Client: My starting design is a nanobody against an SRPBCC domain-containing protein from Xanthocytophaga.

Target sequence: MTQATTVQKSILINAPTAKVWHAITDPAMIKQLFFGTTVESEWKVGGPIVYHGEWEGNSYIDKGTILQLEPEKRFQHTYWSSVSGTTDAPENYATITYEITQEGNQSRLAITQDNVISEKTGDGWQQLLENMKKILETNS

Nanobody sequence: EVQLVESGGGLVQAGGSLRLSCAASGSTLSGRLVGWYRQAPGKQRVVVASINSGGSTYYSNSVKGRFTISRDNAKNTVYLQMNSLKPEDTAVYYCWLKESILDLYWGQGTQVTVSS

This is the structural model for those sequences.
Amino acid sequence: MTQATTVQKSILINAPTAKVWHAITDPAMIKQLFFGTTVESEWKVGGPIVYHGEWEGNSYIDKGTILQLEPEKRFQHTYWSSVSGTTDAPENYATITYEITQEGNQSRLAITQDNVISEKTGDGWQQLLENMKKILETNS
Amino acid sequence: EVQLVESGGGLVQAGGSLRLSCAASGSTLSGRLVGWYRQAPGKQRVVVASINSGGSTYYSNSVKGRFTISRDNAKNTVYLQMNSLKPEDTAVYYCWLKESILDLYWGQGTQVTVSS
């Protein structure tokens, strides 16, 4: 029995908003942070965004449409995974929202994902955020 | 709540065979990427095999030709048939299920011990 939920996670990073924005939009950073994933997008509101992943010898895709793209503030896209066990149909998409706010000399990155079925998604986001913090704060 | 439960492990002599099973609950295997890891004593956990929703398989070089992964979506179960077992195959075997970039589930493991 599965119920959809919304996951919200945030983290305070000792880095400028520009570095946090770079971490979620730069292909090399995405590859580092998202387990070797390569991103394909023209970075255009209303356009597609596709993440090409590989896990243990098998490829998969996570994809969606960019809804908002406000530099250093907000990045929002829809989301569906080819390994989700669901069909590629509108009712099976989630919305992922990244929000960056400046807090003094630090940046807060908040992530919201709706239509979450997996109990591990929250833990997955938390681990990714902690790894991003570590990488962005290296030698700080 | 997703749970993966491995079974079928045990003690076997070199050259023997075992069939591992992994039953999933709280999630379906259909449409998912699933596989097996193993961890020998004192070693890192390593991939053994995987199978995608379309039936394409991957095997590590150390098991290729001896092990076969399969799935039965109706029974929500993934299998690992292990033939021609060697002492170096001794490990705890874990099944895993990938539901997205972020979502990886692992079972509790089942011990396989291959005596010479």

How does it sit?

Consultant: Numbering runs sequentially along each chain, without an antibody scheme. The nanobody's CDR1, CDR2 and framework gather around the target's Trp55 to Asn58 stretch, and CDR1 also reaches the loop from Val83 to Gly85. CDR3 extends from Trp55 to the target's Phe34, Phe35 and helical residues Lys120 to Trp125. All structures and outcomes here come from computer prediction, not laboratory measurement.

Client: Each round is compared with the working design, the best so far. In CDR3, Tyr105 rests against the target's Lys120 and hydrogen-bonds to Ser118 and the backbone of Glu119 and Lys120. Does Tyr105 to Leu compromise binding?

Consultant: No, it is predicted to roughly match the start, which remains the working design. Leucine keeps the Lys120 contact without the hydrogen bonds, and a few contacts shift elsewhere. Those bonds appear dispensable.

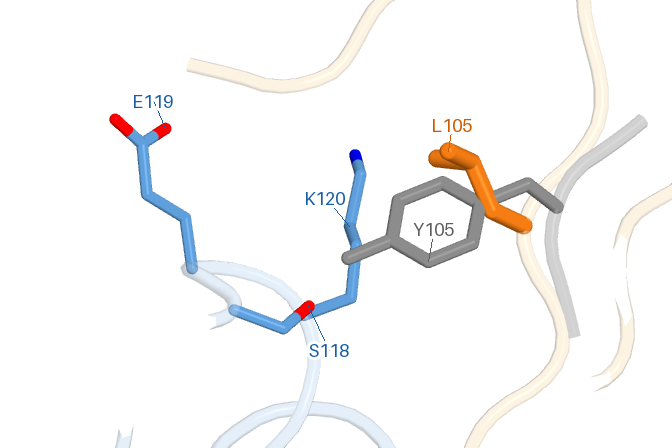
Tyr105 to Leu near Ser118, Glu119 and Lys120, with the old side chain gray, the new one orange and target residues blue. Throughout, dashed lines are the polar contacts of just the one model drawn; the text follows the consensus of the predictions, so the two can differ.

Client: Asn52 in CDR2 hydrogen-bonds to the target's Asn58. Would Asn52 to Asp strengthen binding?

Consultant: No, it is predicted to weaken instead, and no reliable pose emerges. Aspartate keeps the size but swaps a neutral amide for a negative charge, which may suit this polar spot poorly.

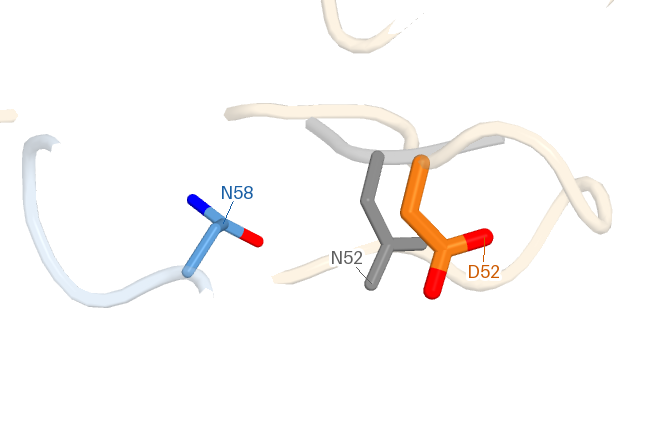
Asn52 to Asp beside the target's Asn58.

Client: Lys98 in CDR3 lies against the target's Trp55 and Tyr60. Is Lys98 to Val favourable?

Consultant: No, the prediction is unfavourable, with the nanobody's placement uncertain. Lysine's long chain can lie along aromatic rings, and valine probably lacks the reach.

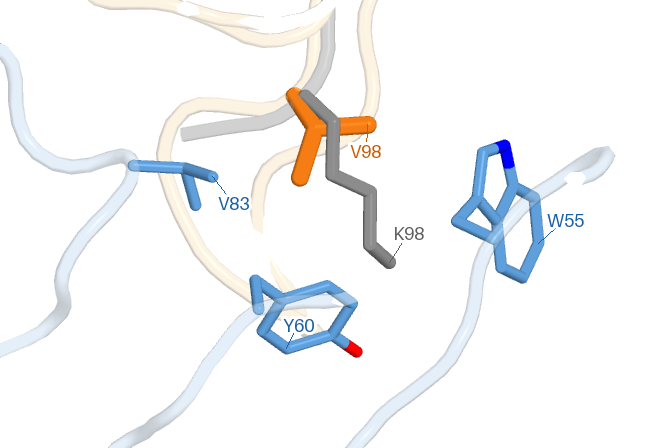
Lys98 to Val, overlaid on the earlier pose, with the target's Trp55, Tyr60 and Val83.

Client: Back at Asn52, the partner of the target's Asn58, what's the likely effect of Asn52 to Tyr?

Consultant: Likely a loss in predicted binding, without a dependable pose. The ring may be too bulky. Taken with aspartate, this suggests a preference for something small and neutral.

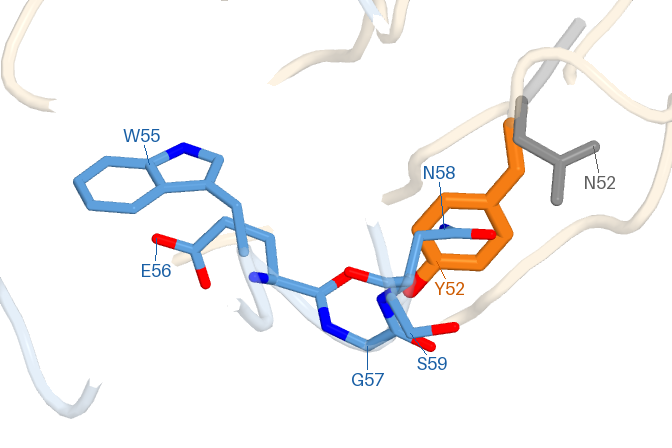
Asn52 to Tyr, overlaid on the earlier pose, with target residues Trp55 to Ser59.

Client: Ile101 in CDR3 touches the target's Phe34, Phe35, Tyr60 and Asp62. How would you characterise Ile101 to Tyr?

Consultant: Unfavourable: predicted binding suffers, and the complex has no clear arrangement. Aromatic neighbours do not guarantee room for another ring, and compact isoleucine probably fits among them better.

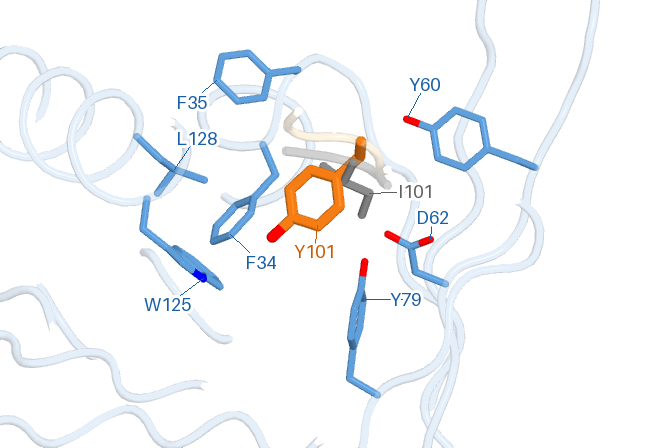
Ile101 to Tyr among target residues including Phe34, Phe35, Tyr60 and Asp62.

Client: Arg32 in CDR1 lies on the target's Ser84 and Gly85 and hydrogen-bonds to the backbone of Val83 and Ser84. After Arg32 to Lys, does the nanobody bind more or less avidly?

Consultant: More avidly, the prediction suggests, so Lys32 enters the working design. It still lies on Ser84 and Gly85, but the backbone bonds disappear, as does the bond from the nanobody's Asn52 to Asn58. The contacts don't explain the gain, though a slimmer positive side chain may fit the loop more easily.

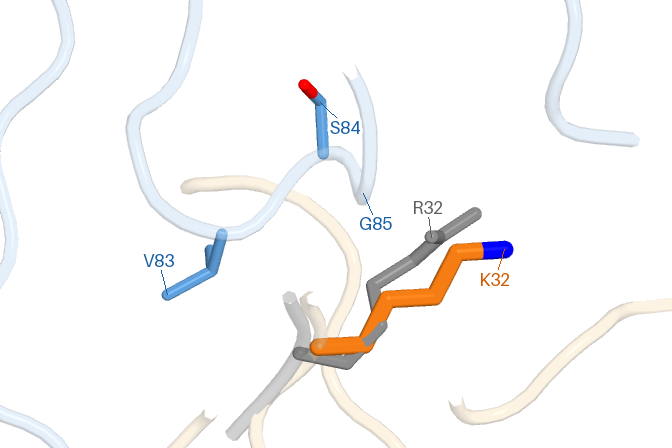
Arg32 to Lys beside the target's Val83, Ser84 and Gly85.

Client: Trp96 in CDR3 presses against the target's Trp55 and Glu56. Does Trp96 to Gly compromise binding?

Consultant: Yes, it is predicted to. Glycine only grazes Trp55. The nanobody's Tyr37 gains contact with that ring, but its Ser50 loses the bond to Glu56 and its Ile101 leaves Phe34. Removing the broad indole probably leaves a gap.

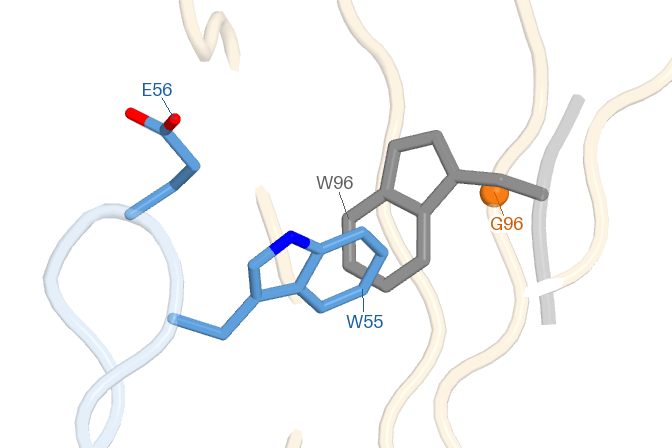
Trp96 to Gly beside the target's Trp55 and Glu56.

Client: Gly31 in CDR1 just brushes the target's loop from Ser82 to Gly85. Would Gly31 to Asp strengthen binding?

Consultant: No, predicted binding weakens sharply, and the pose becomes uncertain. There may be no room for a charged side chain, or CDR1 may need glycine's backbone flexibility.

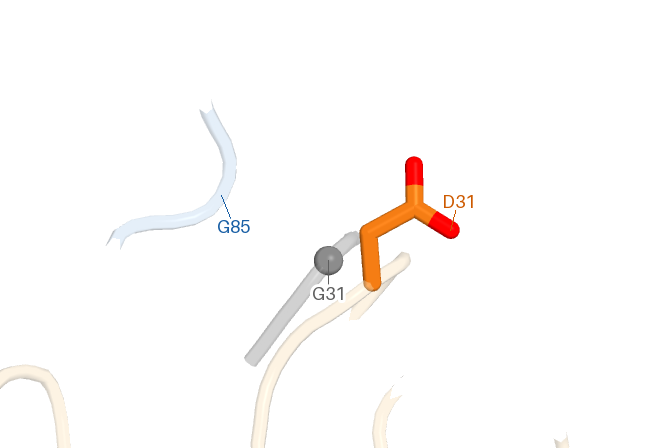
Gly31 to Asp near the target's Gly85.

Client: Ser50 in CDR2 hydrogen-bonds to the target's Asn58 and the backbone of Glu56. Is Ser50 to Gln favourable?

Consultant: No, it is strongly unfavourable in the prediction, which gives no trustworthy placement. Glutamine can form hydrogen bonds too, but its longer chain probably cannot put them where serine's hydroxyl does.

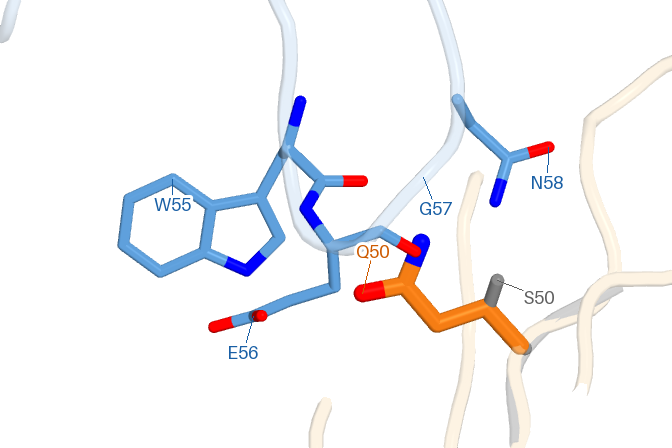
Ser50 to Gln, overlaid on the earlier pose, with target residues Trp55 to Asn58.

Client: Val34 in CDR1 has no lasting contact with the target. What's the likely effect of Val34 to Leu?

Consultant: Likely a gain in predicted binding, and Leu34 joins Lys32 in the working design. Leucine makes no lasting contact either, so the interface offers no explanation. It might support CDR1 through packing within the nanobody.

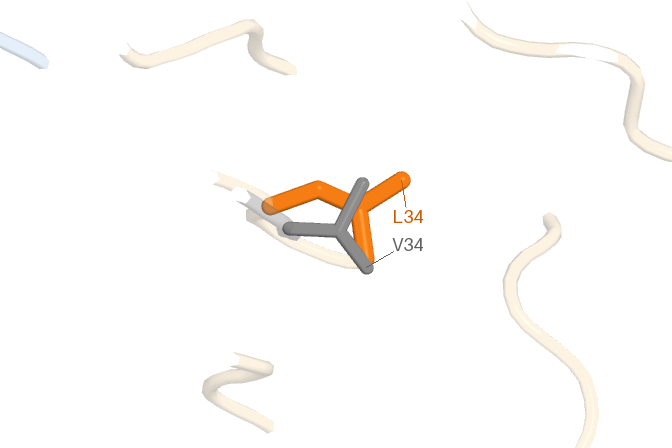
Val34 to Leu, with no target residue close enough to draw.

Client: Leu104 in CDR3 sits against the target's Trp55. How would you characterise Leu104 to Ala?

Consultant: Very unfavourable: predicted binding suffers badly, with no settled pose. A methyl group probably covers too little of the tryptophan's hydrophobic surface.

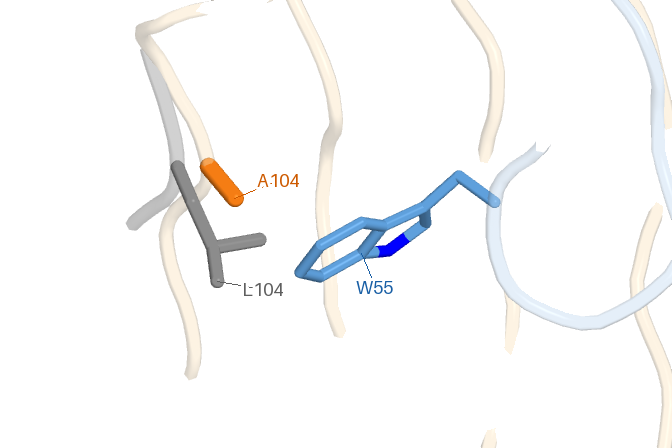
Leu104 to Ala beside the target's Trp55.

Client: Leu33 in CDR1 now touches the target's Asn58 and Val83. After Leu33 to Thr, is binding more or less avid?

Consultant: Much less avid, according to the prediction, and the binding arrangement is unclear. Shorter, more polar threonine may fail to fill the space between those target residues.

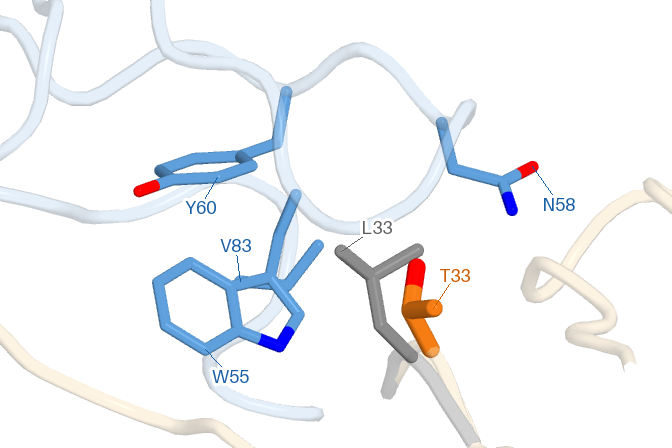
Leu33 to Thr, overlaid on the earlier pose, with the target's Trp55, Asn58, Tyr60 and Val83.

Client: Leu102 in CDR3 rests on the target's helix at Gly124 and Trp125. Does Leu102 to Val compromise binding?

Consultant: No, it is a large predicted improvement, and the working design takes on Val102. Valine keeps both contacts and adds Leu128. The nanobody's Ser100 now touches Tyr79, its Ile101 forms a backbone hydrogen bond to Tyr79, and its Asn52 regains Asn58. In exchange, its Val2, Glu99 and Ile101 let go of Glu119, Ser118 and Tyr51, respectively. The shorter side chain may let CDR3 settle more snugly against the helix.

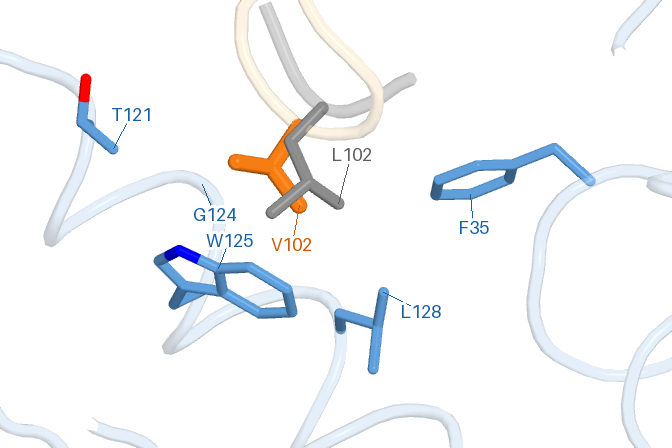
Leu102 to Val with the target's Phe35, Thr121, Gly124, Trp125 and Leu128.

Client: Ser50 still bonds to the target's Asn58 and Glu56 backbone. Would Ser50 to Ala strengthen binding?

Consultant: No, it is predicted to weaken greatly, leaving no reliable pose. Alanine is small but lacks the hydroxyl, while glutamine is polar but long. The position seems to need both small size and hydrogen bonding.

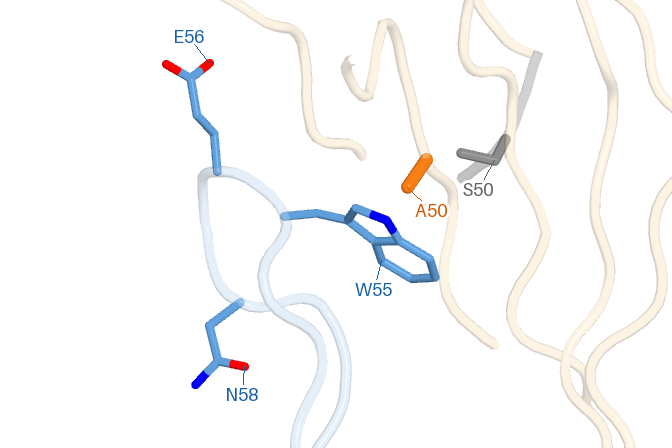
Ser50 to Ala near the target's Trp55, Glu56 and Asn58.

Client: Asp103 in CDR3 touches and hydrogen-bonds to the target's Thr121. Is Asp103 to Thr favourable?

Consultant: No, it is predicted to be unfavourable. Threonine still bonds to Thr121 and now touches Lys120, but the nanobody's Ser100 and Ile101 lose Tyr79, with Ile101 shifting toward Thr37 and Asp62. Aspartate may help hold the loop in its Tyr79-facing arrangement.

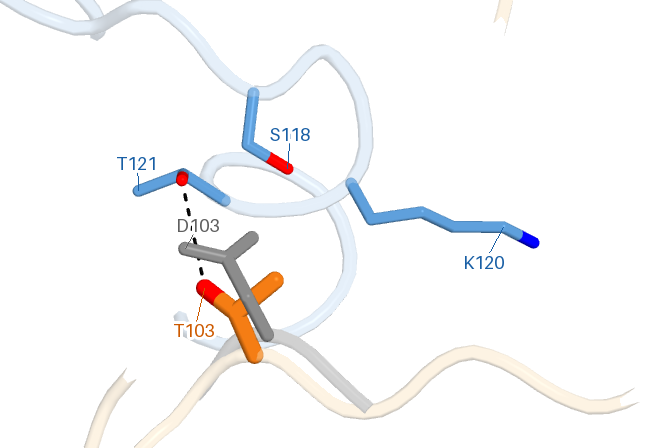
Asp103 to Thr near the target's Ser118, Lys120 and Thr121.

Client: Trp96 still presses against the target's Trp55 and Glu56. What's the likely effect of Trp96 to His?

Consultant: Likely a large loss in predicted binding, with the pose left in doubt. As with glycine, the missing indole surface is a plausible cause, and a smaller, more polar ring apparently cannot substitute.

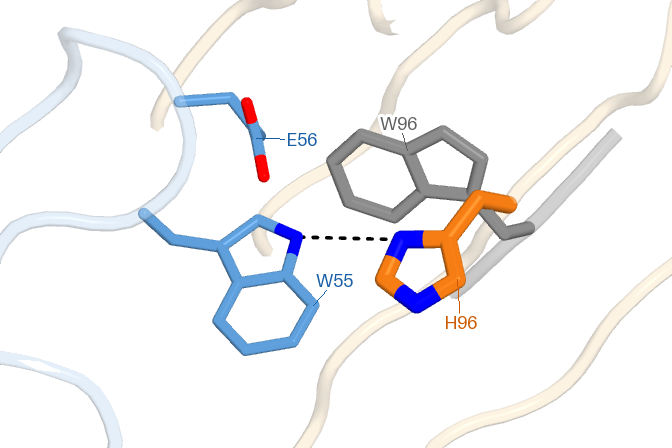
Trp96 to His beside the target's Trp55 and Glu56.

Client: Leu33 now contacts the target's Trp55, Asn58 and Val83. How would you characterise Leu33 to Glu?

Consultant: Strongly unfavourable: predicted binding drops steeply, and no convincing pose appears. Glutamate brings charge into a largely hydrophobic spot. Together with threonine, it suggests that leucine's nonpolar bulk matters.

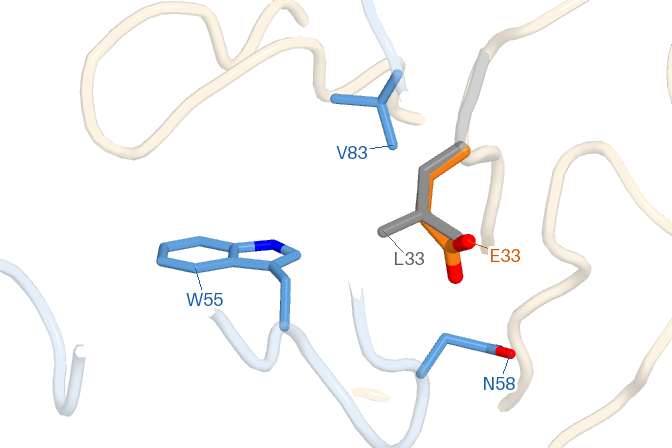
Leu33 to Glu, overlaid on the earlier pose, with the target's Trp55, Asn58 and Val83.

Client: Which design comes out best overall?

Consultant: The one carrying three mutations: Arg32 to Lys, Val34 to Leu and Leu102 to Val. It is predicted to bind far better than the start, and its interface is modelled with confidence.

Final sequence: EVQLVESGGGLVQAGGSLRLSCAASGSTLSGKLLGWYRQAPGKQRVVVASINSGGSTYYSNSVKGRFTISRDNAKNTVYLQMNSLKPEDTAVYYCWLKESIVDLYWGQGTQVTVSS

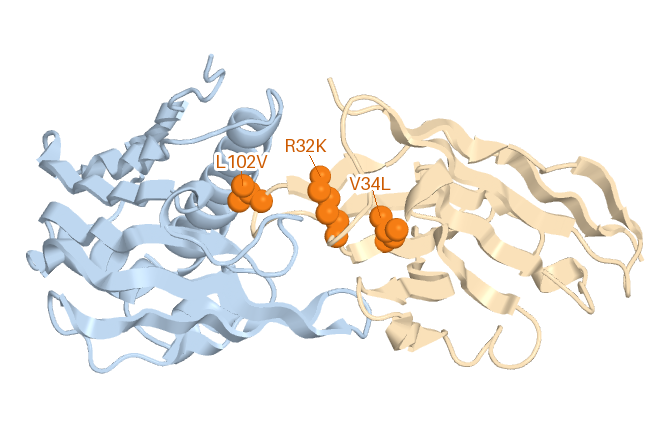
The final complex, with the target pale blue, the nanobody pale orange and side chains differing from the start as orange spheres.

Client: What does this target want from a binder?

Consultant: The predictions favour surrounding the target's Trp55 with substantial side chains: the nanobody's Leu33, Trp96, Leu104 and long Lys98. Along the target's Glu56 to Asn58 stretch, they favour a small hydroxyl at binder position 50 and neutral asparagine at 52. Framework residues Tyr37 and Val47, with Tyr58 in CDR2, also contact that stretch, but their importance is untested.

In CDR3, they favour compact hydrophobic residues, with Ile101 against the target's Phe34, Phe35 and Tyr79, and Val102 against its helix. Asp103 is preferred to threonine beside the target's Thr121, while position 105 tolerates leucine. In CDR1, they favour Gly31 and Lys32 by the target's Ser84 loop, and Leu34 away from direct contact.

They argue against shrinking the side chains around Trp55, putting negative charge at binder positions 31, 33 or 52, adding bulk at 50, 52 or 101, and removing the hydroxyl at 50.